Nanobody variants against a PilZ domain-containing protein

The target is a PilZ domain-containing protein from Alphaproteobacteria.

Target sequence: MSDTSDDKRIAPRHRVLKQGRLAFDGGGAVDCMVRNMSDTGARVEVVNPVGLPEAFTLVIPADKFTRRCHAVWSHDKRIGVAFD

Starting nanobody, numbered sequentially along the chain: QVQLQESGGGLVQAGGSLRLSCTTSGFTISSAVNSWFRQAPGEEREFVGAIAKDEALSDYADSVKGRFTISRDNAKNTFYLQMNSLKTEDTAVYYCAKGRSGRLSLSPESMDYWGQGTQVTVSS

Computed backbone of the complex, before any changes:
Amino acid sequence: MSDTSDDKRIAPRHRVLKQGRLAFDGGGAVDCMVRNMSDTGARVEVVNPVGLPEAFTLVIPADKFTRRCHAVWSHDKRIGVAFD
Amino acid sequence: QVQLQESGGGLVQAGGSLRLSCTTSGFTISSAVNSWFRQAPGEEREFVGAIAKDEALSDYADSVKGRFTISRDNAKNTFYLQMNSLKTEDTAVYYCAKGRSGRLSLSPESMDYWGQGTQVTVSS
């Protein structure tokens, strides 16, 4: 009987990758991928970050999650958002 | 007047660790996104990492993720770059930087203020 940790790679550094949307006050939204989430904010990726407003609503349909948030930084296609 | 000054660079063997400090004045670091960049000879400055007001929202370049950690001491107006498991490709001049208020991009072009830099050399 073989029950060894040799069969396991080090536990993958899974970010829970969830499909989401950043919905805007003036209408419209962009798709995003939620890479990490905490009680206070999230790191998200968007295909095209150009022209995004500073504030928006993060919607994660699978979790029935909806929260107002605002950007705190952006780098490449990544955006750090803090929940209001 | 905003000023930033790096310290703590030096020569270290591969696999070793080094801690850089960025001492600041003229702004409140707890209300800002505080960033580290680096520049190897013949290369452009590249993003290393940043610590946000909410430290859980920090981000790092993929090449240093898991090895480098940014922290800060608000009472001392100082933030730090802890560098572990150093590799020869980490050899560079390291800079801390601050962008202008209201600008969220962490690109070198978006930074208004830079320190003078501190040399880190990783020998094999």

All structures and effects on binding here are computed predictions, presumably sensible estimates but not measurements.

Step 1 makes D54W in the nanobody's CDR2 and is predicted to weaken binding. In the starting design, which is the first parent, D54 hydrogen-bonds to T40 in a target loop. With tryptophan, the nanobody cannot be placed reliably on the target. A short polar side chain probably suits this spot better than a bulky ring, and D54 stays.

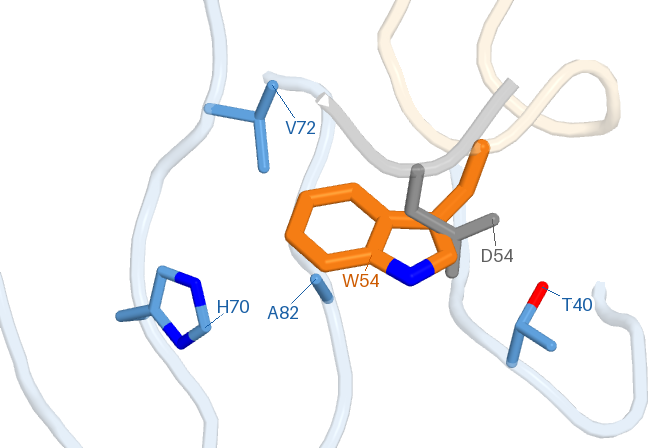
D54W near target T40, H70, V72 and A82, with the old side chain in gray, the new one in orange and target residues in blue. Only one of the repeated predictions is pictured each time, with dashes for its possible hydrogen bonds; the discussion ignores those that don't recur across predictions.

Step 2, L106F in CDR3, ranks lower than the parent. L106 rests against target W73 and H75 while its backbone hydrogen-bonds to that of S74, in a target strand. The variant has no dependable binding geometry. Phenylalanine is also hydrophobic, so the likely problem is the fit of its larger, rigid ring. Leucine is kept.

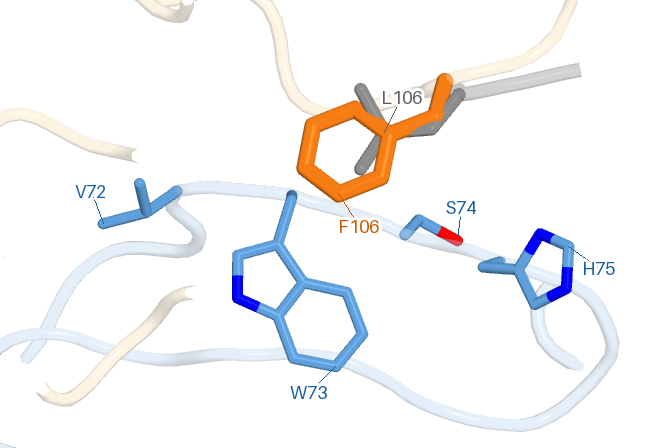
L106F beside target V72, W73, S74 and H75.

Step 3 introduces A52R in CDR2, and the predicted effect is negative. The parent's A52 only grazes target W73, and with arginine the arrangement of the complex becomes uncertain. There may be too little room for a long, charged side chain so near the tryptophan. The mutation is dropped.

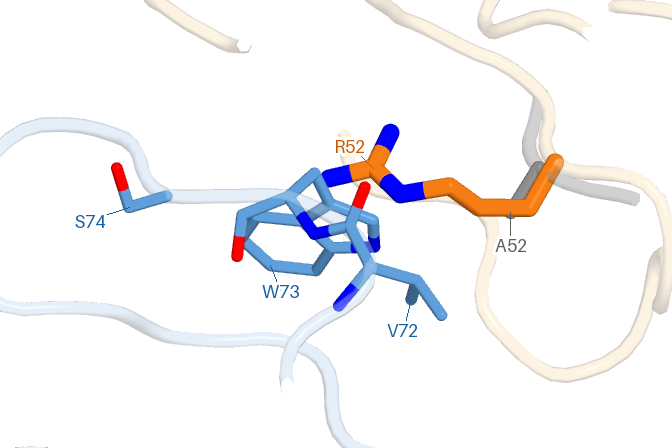
A52R overlaid on the parent's pose, with target V72, W73 and S74.

Step 4, L106D, is predicted to be harmful. The leucine that covers target W73 and H75 becomes a short, charged residue, and no convincing complex results. Burying a carboxylate against these rings would probably be costly. Together with step 2, this suggests that both the shape and the hydrophobicity of L106 matter, and it remains in place.

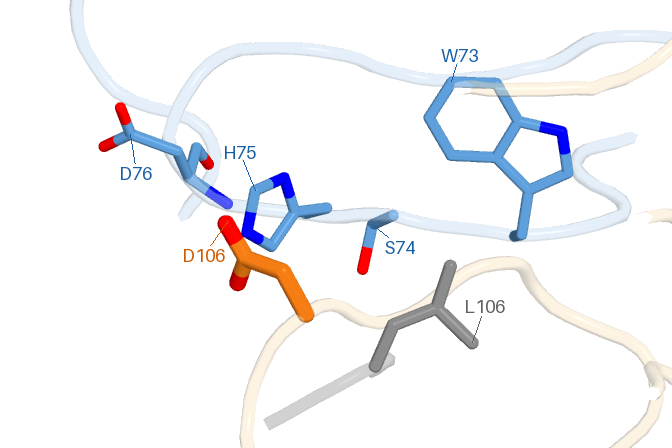
L106D superimposed on the parent's pose, near target W73, S74, H75 and D76.

Step 5 places G99L in CDR3 and is predicted to strengthen binding. G99 has no lasting contact with the target, whereas leucine just reaches target V72. Elsewhere, the backbone of nanobody A56 gains a hydrogen bond to target N36, and nanobody D59 settles against target R78. Since the direct contact is light, the benefit may be indirect, perhaps from steadying CDR3 by replacing a flexible glycine. This variant becomes the parent.

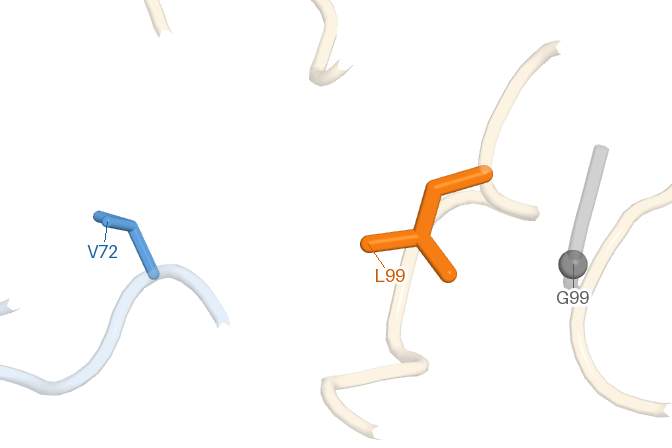
G99L and target V72.

Step 6, K53R in CDR2, is predicted to be harmless but brings no gain. Neither lysine nor arginine engages the target consistently here, and the swap preserves the positive charge, which fits the unchanged ranking. The parent keeps K53.

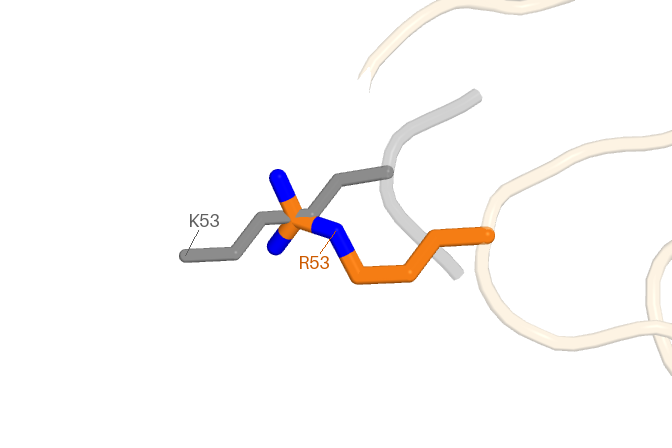
K53R, with no target residue close enough to be drawn.

Step 7 makes L57M in CDR2 and ranks about level with the parent. L57 lies against target G41, A42 and R43, with a backbone hydrogen bond to W73. Flexible methionine keeps all of these but R43 and also reaches V72, G80, V81 and A82, while nanobody D54 gains a hydrogen bond to the target G41 backbone. However, nanobody A56 and Y60 lose their backbone hydrogen bonds to target N36 and R78, respectively, and nanobody D62 loses its salt bridge with R78. The gains and losses may cancel, and the parent is unchanged.

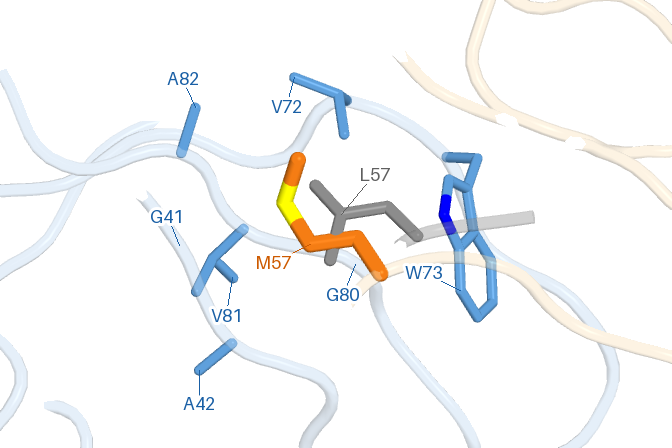
L57M among target G41, A42, V72, W73, G80, V81 and A82.

Step 8 combines D54T, A56N and L57Y in CDR2 with L106F in CDR3, and is predicted to weaken binding greatly. In the parent, D54 hydrogen-bonds to target S38 and T40, A56 bonds through its backbone to N36, and both leucines make nonpolar contacts with target strands. The variant cannot be docked with confidence and is discarded. L106F is already unfavorable alone in step 2, but the share of each mutation here is unknown.

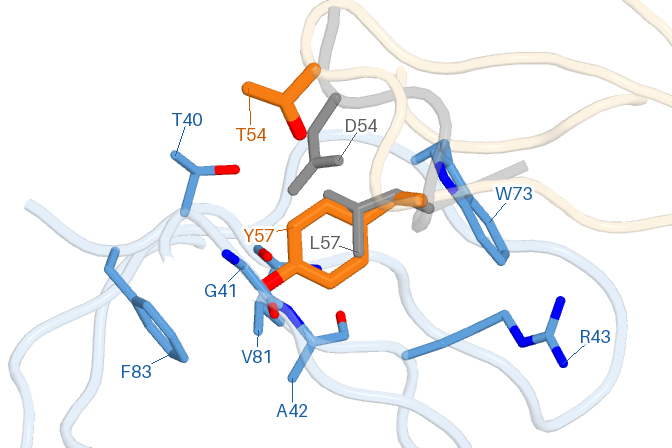
L57Y and D54T overlaid on the parent's pose, with target residues including T40, G41, A42, R43 and W73.

Step 9, S58A in CDR2, has a roughly neutral predicted effect. S58 makes a backbone hydrogen bond to target R43, whereas alanine only brushes R43 and W73. The bond from nanobody A56 to target N36 also disappears. The serine hydroxyl seems dispensable, and neither lost bond appears decisive. The mutation is not carried forward.

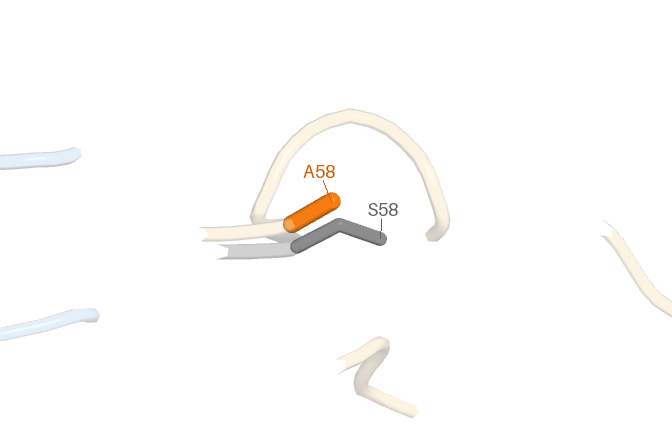
S58A, with no target residue within drawing distance.

Step 10 joins D59T in CDR2 to L104M, S105G and L106T in CDR3, and ranks far lower. The parent's D59 leans on target W73 and forms a salt bridge with R78. L104 contacts target E54, A71, V72 and W73, and both L104 and L106 pair with the S74 backbone, while S105 between them only skims S74. No reliable complex emerges for the variant. Losing the charge, changing both leucines and loosening the backbone with glycine could each contribute. All four are rejected.

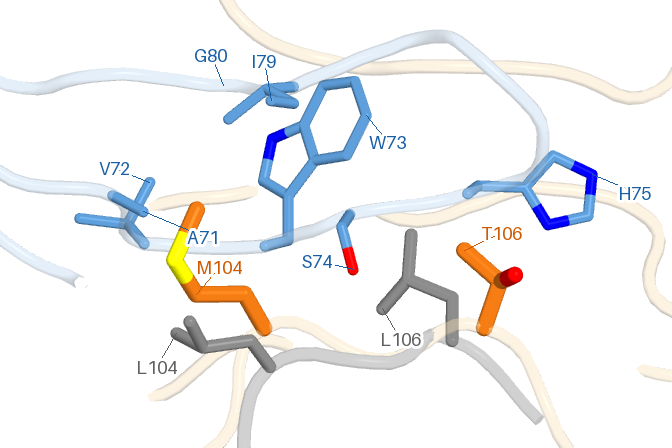
L104M and L106T laid onto the parent's pose, along target A71, V72, W73, S74 and H75.

Step 11, L57I, is predicted to be helpful. Isoleucine keeps the contacts with target G41 and A42 and the backbone hydrogen bond to W73, but no longer lies against R43. Nanobody D54 gains a hydrogen bond to the target G41 backbone. Isoleucine branches close to the main chain and favors extended conformations, so it may hold this part of CDR2 in a better position. The variant is the new parent.

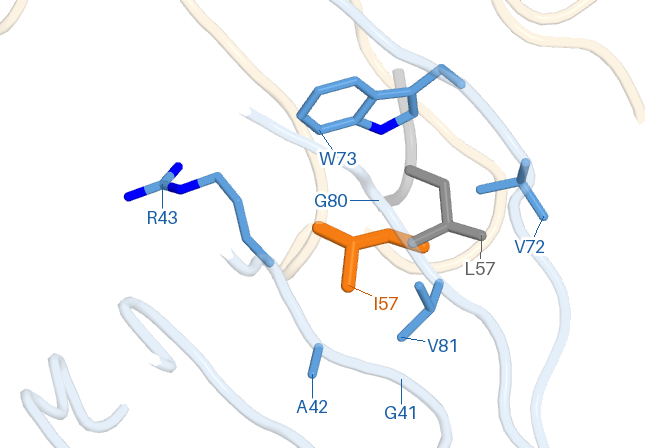
L57I with target residues including G41, A42, R43 and W73.

Step 12 brings together I29L and A32Y in CDR1 and A52F and K53W in CDR2, with a strongly negative predicted effect. Of the original residues, only A52 steadily meets the target, through a glancing contact with W73. The variant's placement is uncertain. Three new aromatic rings might crowd the interface or reshape the loops, though no single mutation can be blamed. The parent stands.

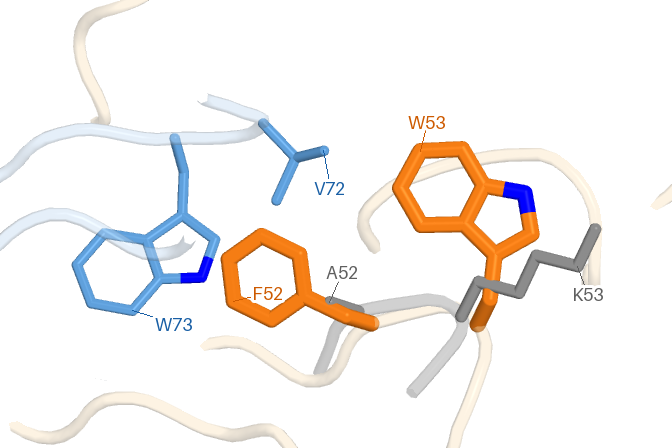
K53W and A52F superimposed on the parent's pose, near target V72 and W73.

Step 13 applies K53R to the parent that now carries I57, and predicted binding is about the same. As in step 6, neither side chain holds a steady contact with the target, and lysine is retained.

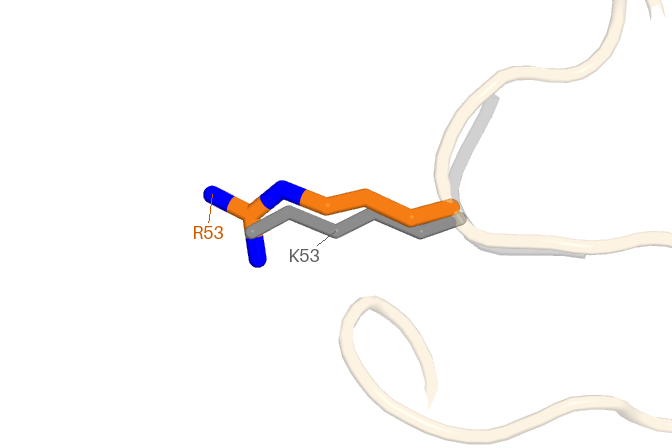
K53R in close-up, with no target residue near enough to show.

Step 14, L104N in CDR3, is predicted to weaken binding. Asparagine preserves the backbone pairing with target S74 and the contacts with V72 and W73, and even adds a hydrogen bond to S74. It gives up leucine's contacts with target E54 and A71. The extra polar bond apparently does not repay the lost hydrophobic coverage, so L104 stays.

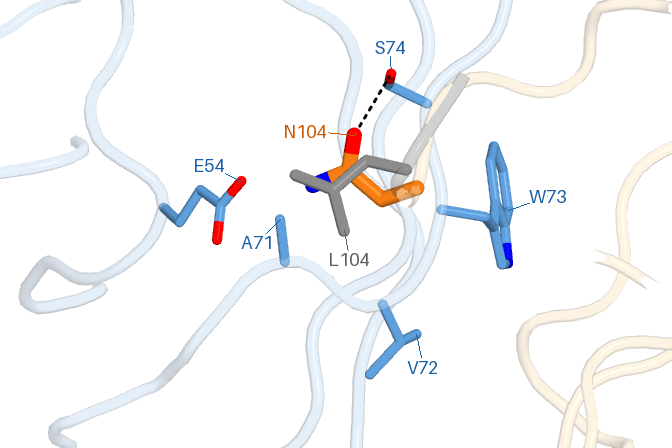
L104N beside target E54, A71, V72, W73 and S74.

Step 15 combines I29L in CDR1 with A52G, K53R and I57L in CDR2, and ranks lower. Positions 29 and 53 have no stable target contact before or after, and G52 loses alanine's light touch on target W73. L57 adds contacts with target V81 and A82, but the hydrogen bonds from nanobody D54 to target G41 and from nanobody A56 to target N36 are lost. Undoing step 11 plausibly contributes, although it is not isolated here. The set is dropped.

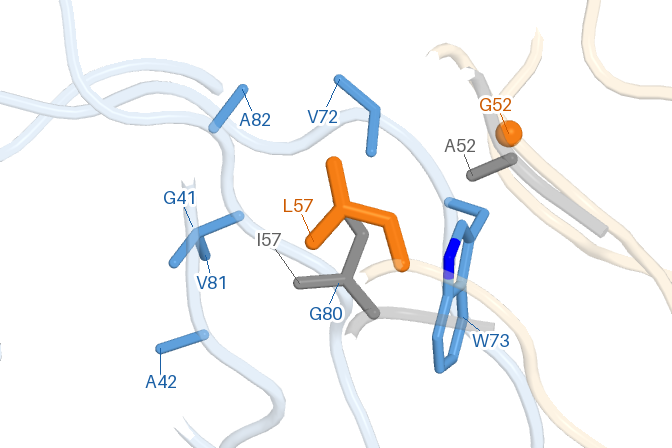
I57L and A52G with target residues including G41, A42, W73, V81 and A82.

Step 16 combines K53R, I57M and S58A in CDR2 with S101R in CDR3, and ranks higher. Unlike the lysine it replaces, R53 reaches the target, hydrogen-bonding to the backbone of T40 and F83 and lying along T40 and A82. M57 adds target V81 and A82 to isoleucine's contacts, A58 keeps the backbone hydrogen bond to target R43, and position 101 has no steady contact either way. Nanobody V33 now meets target V72 and W73, and nanobody K65 is no longer close to the like-charged target R78. Nanobody A56 trades its hydrogen bond to target N36 for a packing contact, and D54 loses its bond to target G41.

None of the three CDR2 substitutions is predicted to help alone in earlier parents, and S101R is never tested alone. The gain may therefore depend on the combination, and it cannot be assigned to one mutation. All four are kept.

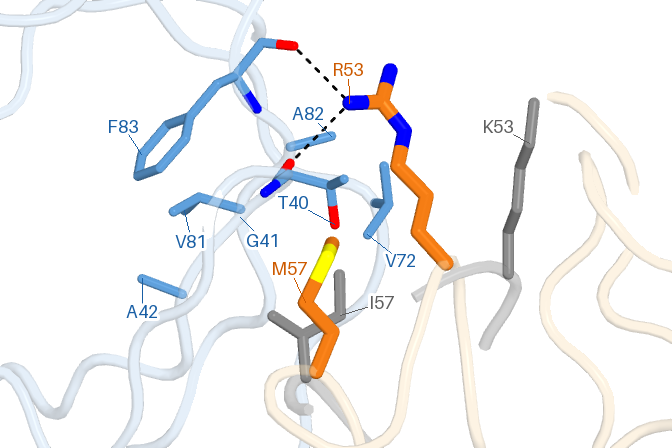
I57M and K53R with target T40, G41, A42, V72, V81, A82 and F83.

The step 16 variant is the best overall, differing from the start by K53R, L57M, S58A, G99L and S101R. It ranks far higher than the starting design, and its interface is predicted with moderate confidence.

Final sequence: QVQLQESGGGLVQAGGSLRLSCTTSGFTISSAVNSWFRQAPGEEREFVGAIARDEAMADYADSVKGRFTISRDNAKNTFYLQMNSLKTEDTAVYYCAKLRRGRLSLSPESMDYWGQGTQVTVSS

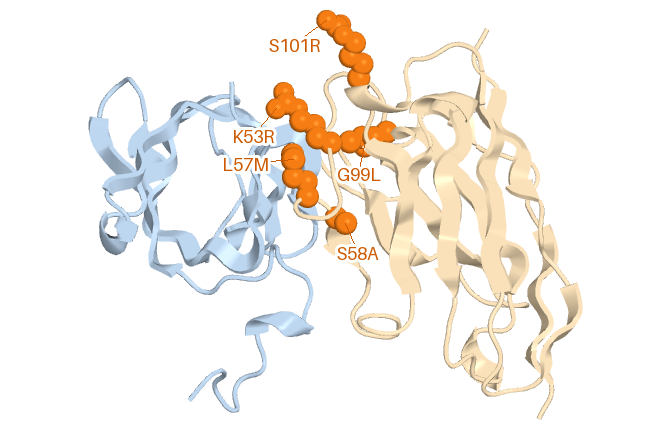
The whole final complex, with the target in pale blue, the nanobody in pale orange and the side chains that differ from the start as orange spheres.

The predictions favor a binder that covers the target strand from A71 to H75, centered on W73. Nanobody positions 104 and 106 pair with the target S74 backbone and do best with leucine among the residues tried, supported by V33 and framework F47. In CDR2, the favored design has a short polar D54 for target S38 and T40, an acidic D59 for target R43 and R78, and a small alanine at 52. Position 57 suits a nonaromatic hydrophobic residue against target G41 and A42: isoleucine as a single change, or methionine in the combination where R53 reaches the target backbone. At 99, leucine is preferred to glycine.

The predictions argue against tryptophan at 54, arginine at 52, asparagine at 104, and either aspartate or phenylalanine at 106. The largest predicted losses come from replacing several contact residues at once or adding several aromatic side chains to CDR1 and CDR2.